Researcher: An arginine sits at the heart of this helical site on an Acinetobacter DUF1311 domain-containing protein, facing an antibody Fv.

Target: MKKFLISFLVSCPIIAYADYSTYFNKCSDESTGITSEILDCIGLEIDYQDDRLNKAYKKLQQQLTKSEKLKLRDEQRAWIKTRDRNVNQIYKTQDGTRADINGRSLYLELTMKQANKLERRIK

Starting Fv: VH: QVQLQQSGAELMKPGASVKISCKATGYTFTSYAIEWVKQRPGHGLEWIGEISPRYDETNYNEKFKGKATFTADTSSNTAYMQLSSLTSEDSAVYYCARGEGYPPIGLHYWGQGTSVTVSS VL: DIKMTQSPSSMYASLGERVTITCKASQDIKDDLSWFQQKPGKSPKTLIYRADLLLDGVPSRFSGSGSGQDYSLTISSLEYEDMGIYYCLQDRNLPWTFGSGTKLEIK

Predicted structure:
Amino acid sequence: MKKFLISFLVSCPIIAYADYSTYFNKCSDESTGITSEILDCIGLEIDYQDDRLNKAYKKLQQQLTKSEKLKLRDEQRAWIKTRDRNVNQIYKTQDGTRADINGRSLYLELTMKQANKLERRIK
Amino acid sequence: QVQLQQSGAELMKPGASVKISCKATGYTFTSYAIEWVKQRPGHGLEWIGEISPRYDETNYNEKFKGKATFTADTSSNTAYMQLSSLTSEDSAVYYCARGEGYPPIGLHYWGQGTSVTVSS
Amino acid sequence: DIKMTQSPSSMYASLGERVTITCKASQDIKDDLSWFQQKPGKSPKTLIYRADLLLDGVPSRFSGSGSGQDYSLTISSLEYEDMGIYYCLQDRNLPWTFGSGTKLEIK
């Protein structure tokens, strides 16, 4: 009981509350509803989350055996294909400003969640 | 708007060295590898190798070890390939390209190419 | 090294014709295959990656198929703008290797 509660508080899965950067949250909150401002916020956060994911992948690779590295490589490449397919489906089924916002938002969300997943695997 | 802008054409003498630049814009340079590709007239496409700029990690096609050297400058978002000891077989168009994701998948974005001509 | 055997090396086809170009890998590449189009004097343009995913802006008449060692690029109805040289690439193993190309000409 005490050991479990202390481990939960110290190792805090709440690090995942930094799912998006502080900048992105502020940028989104200060947006006046103009599409270009919203897309700029999303675009900058995509760059941040792509970099975060790639760092996590590289760091995890360095901890793995040769066979585990190949498995992670295949898993990550399969995930990229699935992400791109899901985002492309939005662009095929929606139009205009809504498609732009929803497509980029999905890309961002999927990338952020994958970065969290890989970071949790790093020892 | 990912763009890869390469340096201009080069006319070189045998035995010289040449350095080709590839300036990246529209994305986070350190997040993606840069691939280098050779194309000779009448000889399809050859993968020379790649550089991962964040870690300065390189992978070379064995055929080009000793011929090509990759570097990257993260302050200018520019990748470089140096070709040494030039011969007529090095006369080609050289491309930089970037795939999608990390580890890289495919070659989604291409530079415009840099023609290198080695004359006797 | 994984050898990519591309065929045919060249072909003539008529407007509106269905065109198929094939690549065979020397071993299973698990769908790690891209297709490129190159027009004279231009950089290659990526059409398809991961065997069957079209890039944005590529006409829907292009499709990729296959698995394992055997892959195909299909143009469902040939247009004048489709003339050029087509290449496949495997990105399964280093070194990455290209097929030798298929020159597509219109009668």
């Amino acid at each position: 009981m005490k050991k479990f509660l202390i481990s939960f508080l110290v190792s805090c899965p709440i690090i995942a509350y930094a799912d998006y950067s502080t900048y992105f949250n502020k940028c989104s909150d200060e947006s006046t509803g103009i599409t270009s401002e919203i897309l700029d916020c999303i675009g900058l956060e995509i760059d941040y989350q792509d970099d975060r994911l790639n760092k996590a992948y590289k760091k995890l690779q360095q901890q793995l055996t040769k066979s585990e590295k190949l498995k992670l490589r295949d898993e990550q490449r399969a995930w990229i294909k699935t992400r791109d397919r899901n985002v492309n489906q939005i662009y095929k089924t929606q139009d205009g400003t809504r498609a732009d916002i929803n497509g980029r938002s999905l890309y961002l969300e999927l990338t952020m969640k994958q970065a969290n997943k890989l970071e949790r695997r790093i020892k | 708007q990912v763009q890869l802008q390469q340096s201009g054409a080069e006319l070189m003498k045998p035995g010289a060295s040449v350095k080709i630049s590839c300036k990246a814009t529209g994305y986070t340079f350190t997040s993606y590898a840069i691939e280098w590709v050779k194309q000779r007239p009448g000889h399809g496409l050859e993968w020379i190798g790649e550089i991962s700029p964040r870690y300065d990690e390189t992978n070379y096609n064995e055929k080009f070890k000793g011929k090509a050297t990759f570097t990257a400058d993260t302050s200018s978002n520019t990748a470089y390939m140096q070709l040494s000891s030039l011969t007529s077989e090095d006369s080609a168009v050289y491309y930089c390209a970037r795939g999608e994701g990390y580890p890289p998948i495919g070659l989604h974005y291409w530079g415009q190419g840099t023609s290198v001509t080695v004359s006797s | 090294d994984i050898k990519m055997t591309q065929s045919p090396s060249s072909m003539y086809a008529s407007l509106g014709e269905r065109v198929t170009i094939t690549c065979k890998a020397s071993q299973d590449i698990k769908d790690d295959l891209s297709w490129f189009q190159q027009k004279p004097g231009k950089s290659p343009k990526t059409l398809i990656y991961r065997a069957d995913l079209l890039l944005d802006g590529v006409p829907s008449r292009f499709s990729g198929s296959g698995s394992g060692q055997d892959y195909s690029l299909t143009i469902s109805s040939l247009e004048y703008e489709d003339m050029g040289i087509y290449y496949c690439l495997q990105d399964r193993n280093l070194p990455w290797t290209f097929g030798s190309g298929t020159k597509l000409e219109i009668k």

Modeller: That is Arg77. Numbering runs sequentially along each chain; HC and LC mark the antibody's heavy and light chains, and unprefixed residues are the target's. All structures and binding outcomes here are computed, not measured.

Researcher: The first round is LC Asp32Val, replacing a salt-bridge partner of Arg77. Gain, loss or no real change?

Modeller: A large predicted loss, with no reliable binding pose. Valine cannot balance the arginine's charge, so that pairing probably helps anchor the Fv.

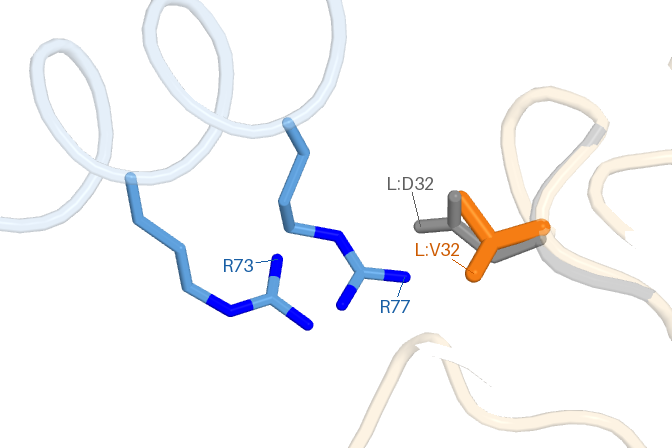
LC Asp32Val overlaid on the earlier pose near Arg73 and Arg77, with the old side chain gray, the new orange and target residues blue. These views use one predicted model apiece and draw its polar contacts as dashes; some don't hold up in repeat predictions, and the text doesn't count them.

Researcher: HC Pro103, in CDR-H3, rests against Tyr57, Arg73, Gln76 and Arg77. Would skipping HC Pro103Glu mean missing a better binder?

Modeller: Yes, predicted binding improves, making this the current lead. The glutamate still lies against Tyr57 and Arg73 and adds a hydrogen bond to Gln61, which may explain the gain.

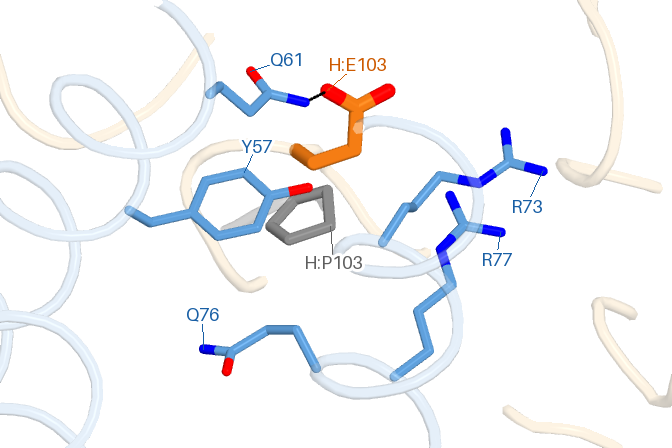
HC Pro103Glu among Tyr57, Gln61, Arg73, Gln76 and Arg77.

Researcher: Next come HC Tyr55Trp, HC Pro104Arg and LC Arg92Tyr. The old residues respectively lean on Lys58, make a backbone hydrogen bond to Arg77, and pair with Asp74. Is this variant worse?

Modeller: Yes, far worse in the prediction. The tryptophan keeps Lys58, but the Asp74 salt bridge goes and HC Arg104 only grazes Arg77. Either loss could matter.

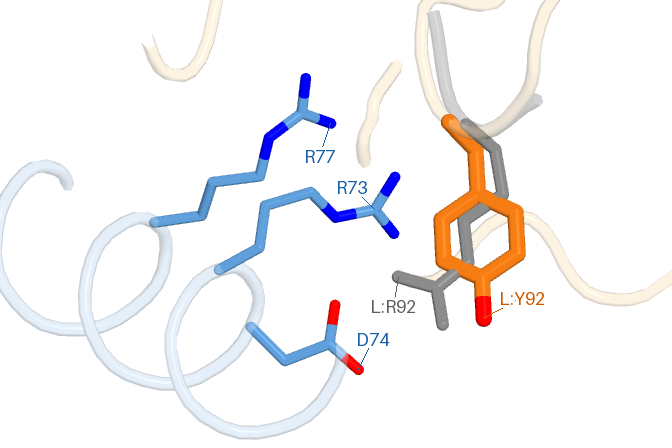
LC Arg92Tyr beside Arg73, Asp74 and Arg77.

Researcher: Take HC Ser31Asn, HC Tyr55Met and LC Asp32Ile, at positions contacting Asp51 and Asn54, Lys58, and Arg77 respectively. Does the Fv attach better?

Modeller: No, much less well by prediction, and its placement is uncertain. Losing LC Asp32 again is the likely cause, though it isn't isolated here.

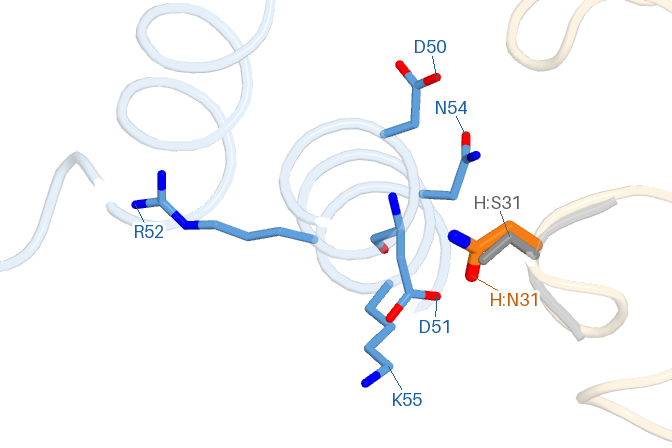
HC Ser31Asn overlaid on the earlier pose near Asp51 and Asn54.

Researcher: Rate HC Glu103Met, LC Tyr49Asn and LC Leu53Gln. The glutamate hydrogen-bonds to Gln61, the tyrosine to Asp84, and the leucine covers Lys81 and Arg85.

Modeller: Most likely very harmful, with no dependable modelled pose. Asparagine may be too short to reach Asp84, and glutamine is less suited to covering long side-chain stems, but the effects can't be separated.

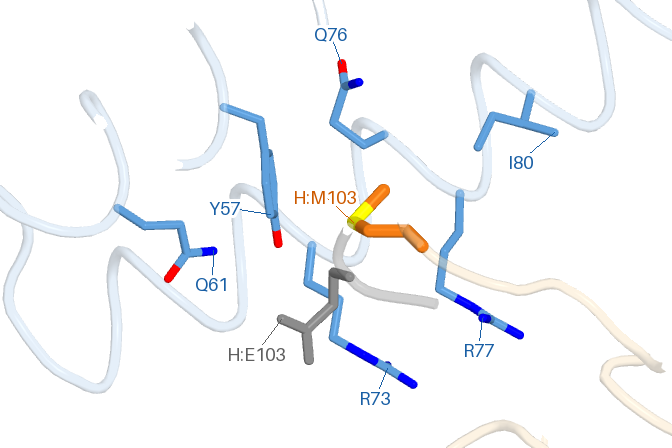
HC Glu103Met near Tyr57, Gln61 and Arg73.

Researcher: Do HC Tyr102Phe, Glu103Pro and Pro104Gly do anything to binding? This stretch meets Asn54, Tyr57, Lys58, Gln61, Arg73 and Arg77.

Modeller: Yes, they sharply weaken predicted binding. The phenylalanine loses Lys58 and the backbone bond to Asn54, while the proline regains its original contacts. Glycine keeps the Arg77 bond but may loosen the loop.

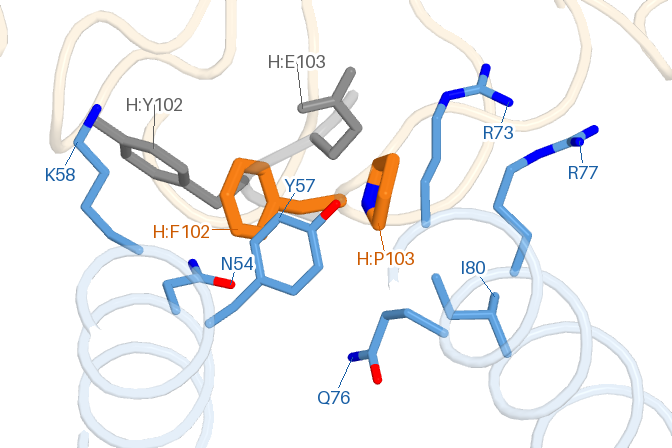
HC Glu103Pro and Tyr102Phe near Asn54, Tyr57, Lys58 and Arg77.

Researcher: Say we make HC Ser31Asn alone, where serine hydrogen-bonds to Asp51 and, through backbone, to Asn54. Gain, loss or neither?

Modeller: No real predicted change, so the current lead stays. Asparagine keeps the backbone bond and rests against Asp51. That points to its companions as the trouble in round four.

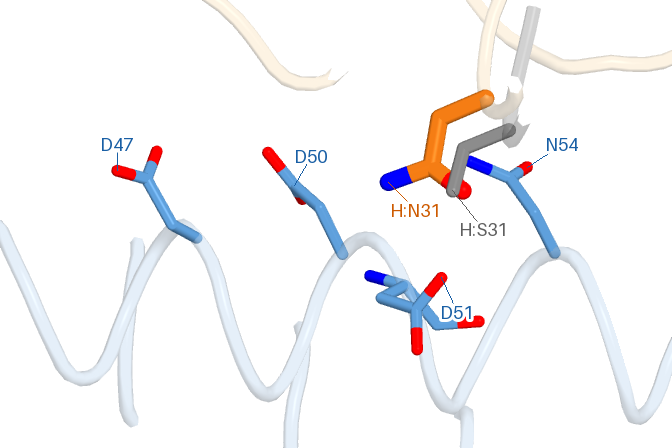
HC Ser31Asn beside Asp51 and Asn54.

Researcher: Would dropping HC Glu100Gly, HC Glu103Pro and LC Leu55Glu cost us a better binder? HC Glu100 binds Arg83 and Tyr107, HC Glu103 reaches Gln61, and the leucine has no lasting contact.

Modeller: Yes, they are predicted to bind better and become the current lead. Proline again nestles against Tyr57, Arg73, Gln76 and Arg77; the other new residues make no lasting contact. Removing an acid near Asp84 might help, but the contacts don't settle it.

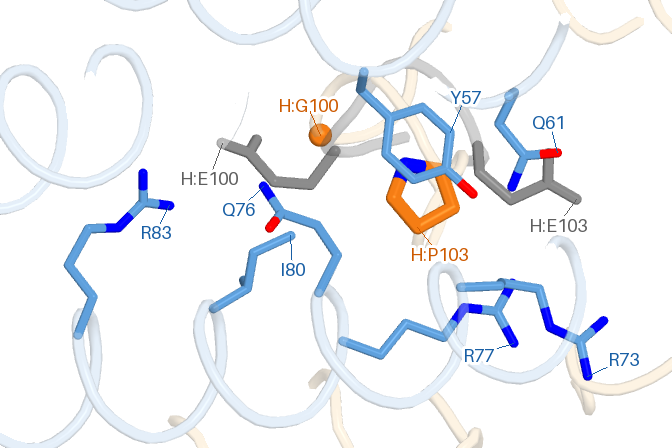
HC Glu103Pro and Glu100Gly near Tyr57, Arg77 and Arg83.

Researcher: HC Tyr32His changes a hydrogen-bond partner of Asp50, and HC Pro103Glu replaces that nestled proline. Is the pair worse?

Modeller: Yes, predicted binding declines. Histidine only brushes Asn54, and the glutamate now lies against Ile80. Its neighbours HC Pro104 and Ile105 lose contacts with Arg77, suggesting a displaced loop.

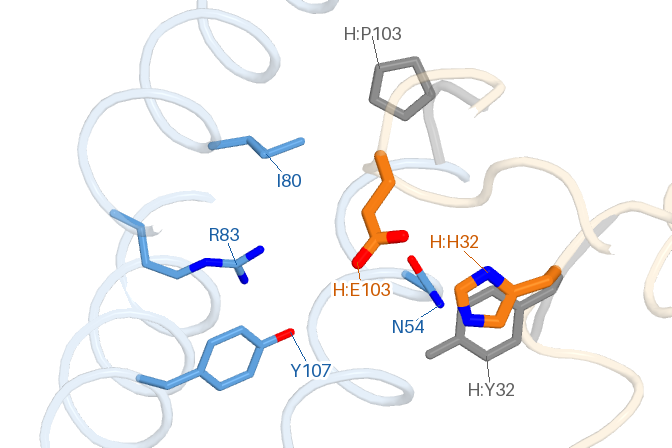
HC Pro103Glu and Tyr32His near Asn54, Ile80 and Arg83, with the earlier binder overlaid on the new pose.

Researcher: With HC Pro103Val and LC Arg92Met, replacing the proline against Arg77 and the partner of Asp74, does it attach better?

Modeller: No, the modelled attachment is far weaker. Valine touches Tyr57 and Ile80 but misses Arg73, Gln76 and Arg77. Methionine keeps a backbone bond to Arg73 but cannot pair with Asp74. Hydrophobicity alone seems a poor substitute for shape and charge.

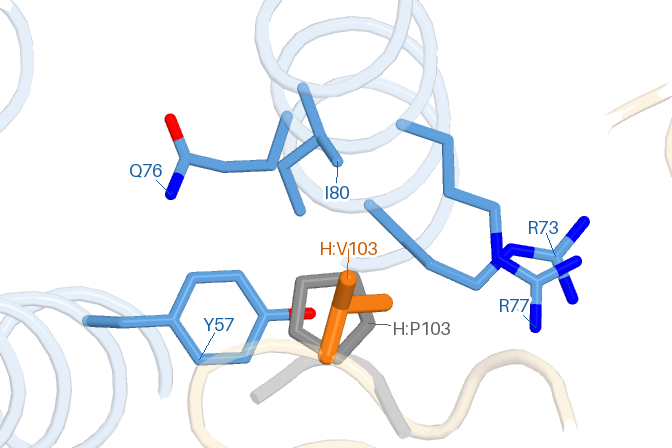
HC Pro103Val among Tyr57, Arg73, Gln76, Arg77 and Ile80.

Researcher: Rate HC Glu57Gln, HC Pro104Ala and LC Asn93Ser. The originals respectively pair with Lys58, bond through backbone to Arg77, and skim Arg73.

Modeller: Strongly harmful by prediction, leaving no trustworthy pose. Glutamine keeps glutamate's shape without its charge, and alanine lacks proline's stiffness; either could be responsible.

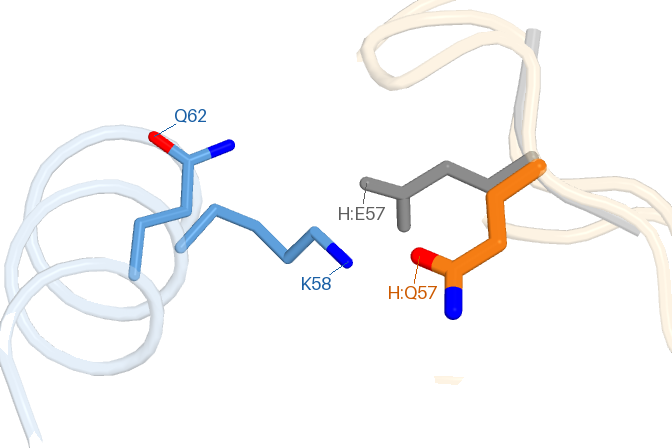
HC Glu57Gln overlaid on the earlier pose near Lys58 and Gln62.

Researcher: Neither HC Gly100 nor LC Trp96 steadily touches the target. Do HC Gly100Leu and LC Trp96Tyr do anything at all?

Modeller: Yes, predicted binding weakens greatly. Leucine grazes Ile80 and Asp84, and tyrosine grazes Arg77. HC Pro103 loses Arg77 and HC Tyr102 its bond to Asn54, so these positions may shape CDR-H3 indirectly.

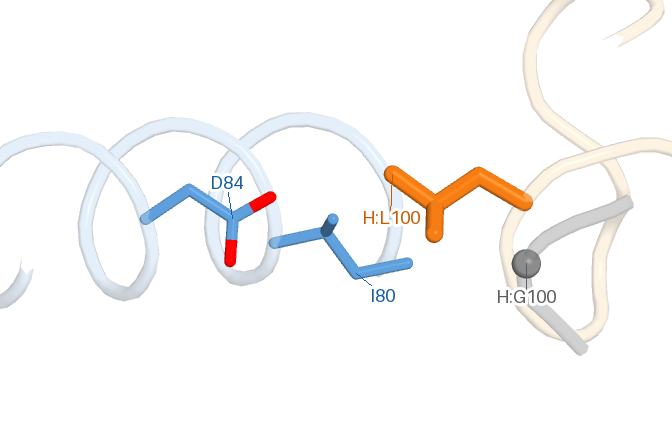
HC Gly100Leu beside Ile80 and Asp84.

Researcher: Suppose we make HC Pro103Leu, LC Asp32Arg and LC Arg92Phe. The first two positions contact Arg77, the third Arg73 and Asp74. Gain, loss or neither?

Modeller: A large computed loss, without a convincing pose. Two salt-bridging residues go, and the new arginine would probably repel Arg77.

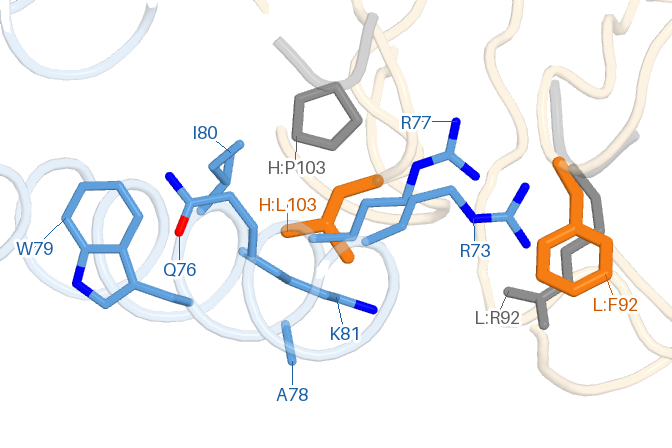
HC Pro103Leu and LC Arg92Phe overlaid on the earlier pose near Arg73, Gln76 and Arg77.

Researcher: HC Glu57 pairs with Lys58, while HC Tyr102 lies across Asn54, Tyr57 and Lys58. Would omitting HC Glu57Arg with Tyr102Lys mean missing a better binder?

Modeller: No, predicted binding falls steeply and no clear pose emerges. Both mutations put positive charge near Lys58, and one also removes a broad aromatic surface, plausibly compounding the damage.

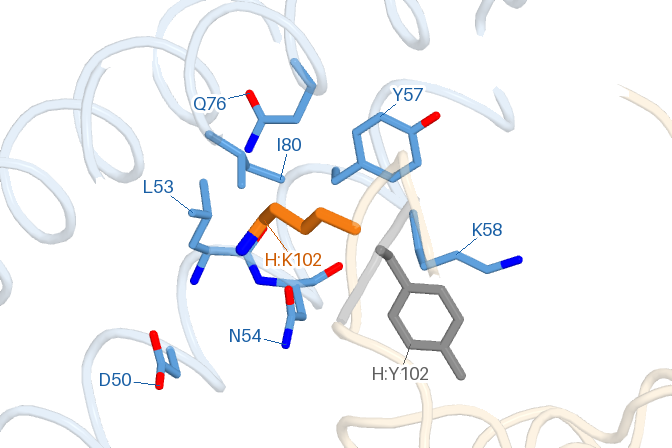
HC Tyr102Lys overlaid on the earlier pose near Asn54, Tyr57 and Lys58.

Researcher: Is HC Pro103Glu alone worse than the current lead, whose proline contacts Tyr57, Arg73, Gln76 and Arg77?

Modeller: Yes, it is predicted to be worse, unlike in round two. The pose shifts, the glutamate pairs with Arg83 near the like-charged Asp84, and the salt bridges to Asp51 and Lys58 break. Perhaps, with HC Glu100 gone, the unpaired Arg83 draws it away.

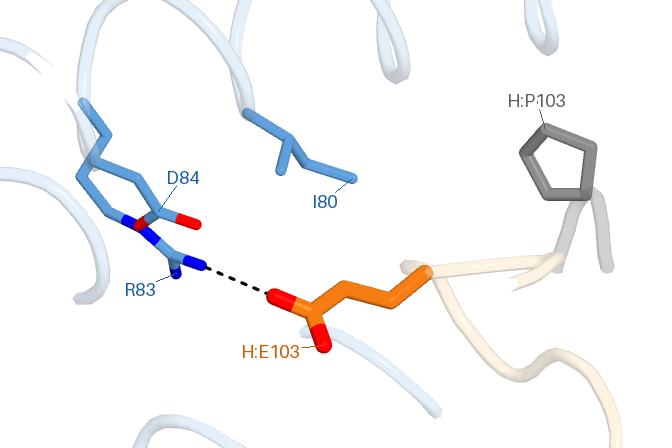
HC Pro103Glu near Ile80, Arg83 and Asp84, with the earlier binder overlaid on the new pose.

Researcher: HC Tyr32 hydrogen-bonds to Asp50, and LC Arg50 lies against Arg77 and Lys81. After HC Tyr32Ile and LC Arg50Leu, does it attach better?

Modeller: Yes, predicted attachment improves, and this becomes the current lead. Isoleucine only skims Asn54. Leucine keeps the packing and backbone bond with Lys81, and LC Asp91 regains its salt bridge to Arg77. Removing positive charge from this basic patch may help, though neither mutation appears alone.

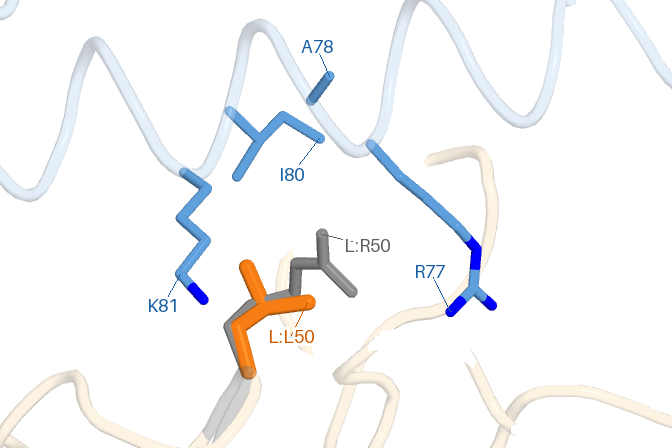
LC Arg50Leu beside Arg77, Ile80 and Lys81.

Researcher: Rate HC Glu57Ile, LC Leu53Tyr and LC Arg92Lys, at positions engaging Lys58, Lys81 and Arg85, and Arg73 and Asp74 respectively.

Modeller: Most likely very harmful; the model finds no credible pose. Isoleucine cannot pair with Lys58, tyrosine may crowd the helix, and lysine may not reproduce arginine's hydrogen bonds.

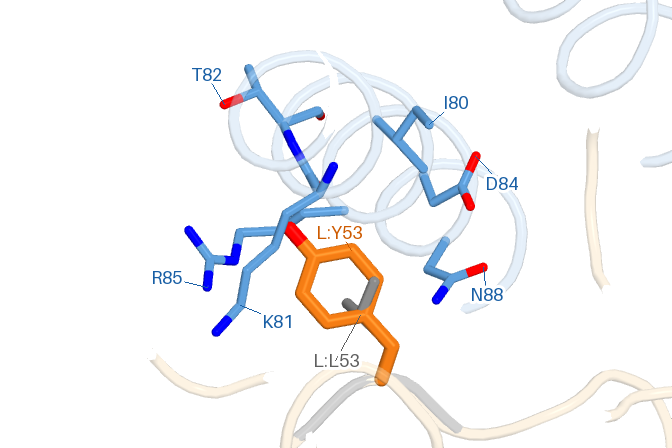
LC Leu53Tyr overlaid on the earlier pose near Lys81, Asp84 and Arg85.

Researcher: Which design is best overall?

Modeller: The one from round sixteen, carrying HC Tyr32Ile, HC Glu100Gly, LC Arg50Leu and LC Leu55Glu. Its modelled interface is confident, and it is predicted to bind far better than the start.

Final Fv: VH: QVQLQQSGAELMKPGASVKISCKATGYTFTSIAIEWVKQRPGHGLEWIGEISPRYDETNYNEKFKGKATFTADTSSNTAYMQLSSLTSEDSAVYYCARGGGYPPIGLHYWGQGTSVTVSS VL: DIKMTQSPSSMYASLGERVTITCKASQDIKDDLSWFQQKPGKSPKTLIYLADLLEDGVPSRFSGSGSGQDYSLTISSLEYEDMGIYYCLQDRNLPWTFGSGTKLEIK

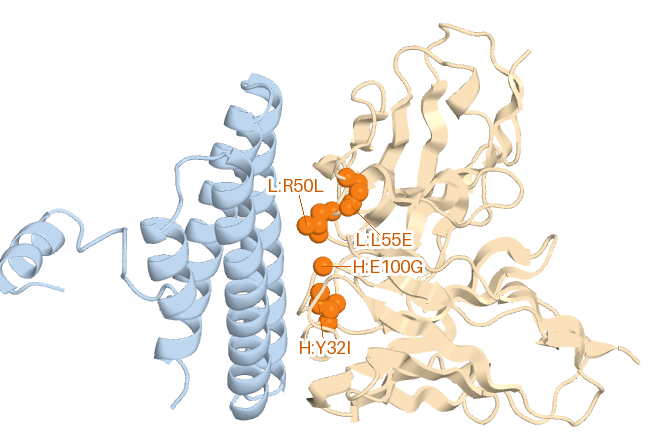
The final complex, with the target pale blue, the binder pale orange and side chains that differ from the start as orange spheres.

Researcher: So what does this target want?

Modeller: The predictions favor acids facing its basic residues: LC Asp32 and Asp91 at Arg77, HC Glu57 at Lys58, and LC Asp31 and Asp52 at Lys81. Arginines fit opposite its acids, with HC Arg54 at Asp51 and LC Arg92 at Asp74.

They also favor aromatic HC Tyr102 against Tyr57, rigid prolines at HC 103 and 104, and leucines at LC 50 and 53 along Lys81. Avoid removing the acid at LC 32, adding positive charge near Lys58 or Arg77, or pairing glycine at HC 100 with glutamate at HC 103. Most of these preferences come from combined mutations, so individual contributions remain uncertain.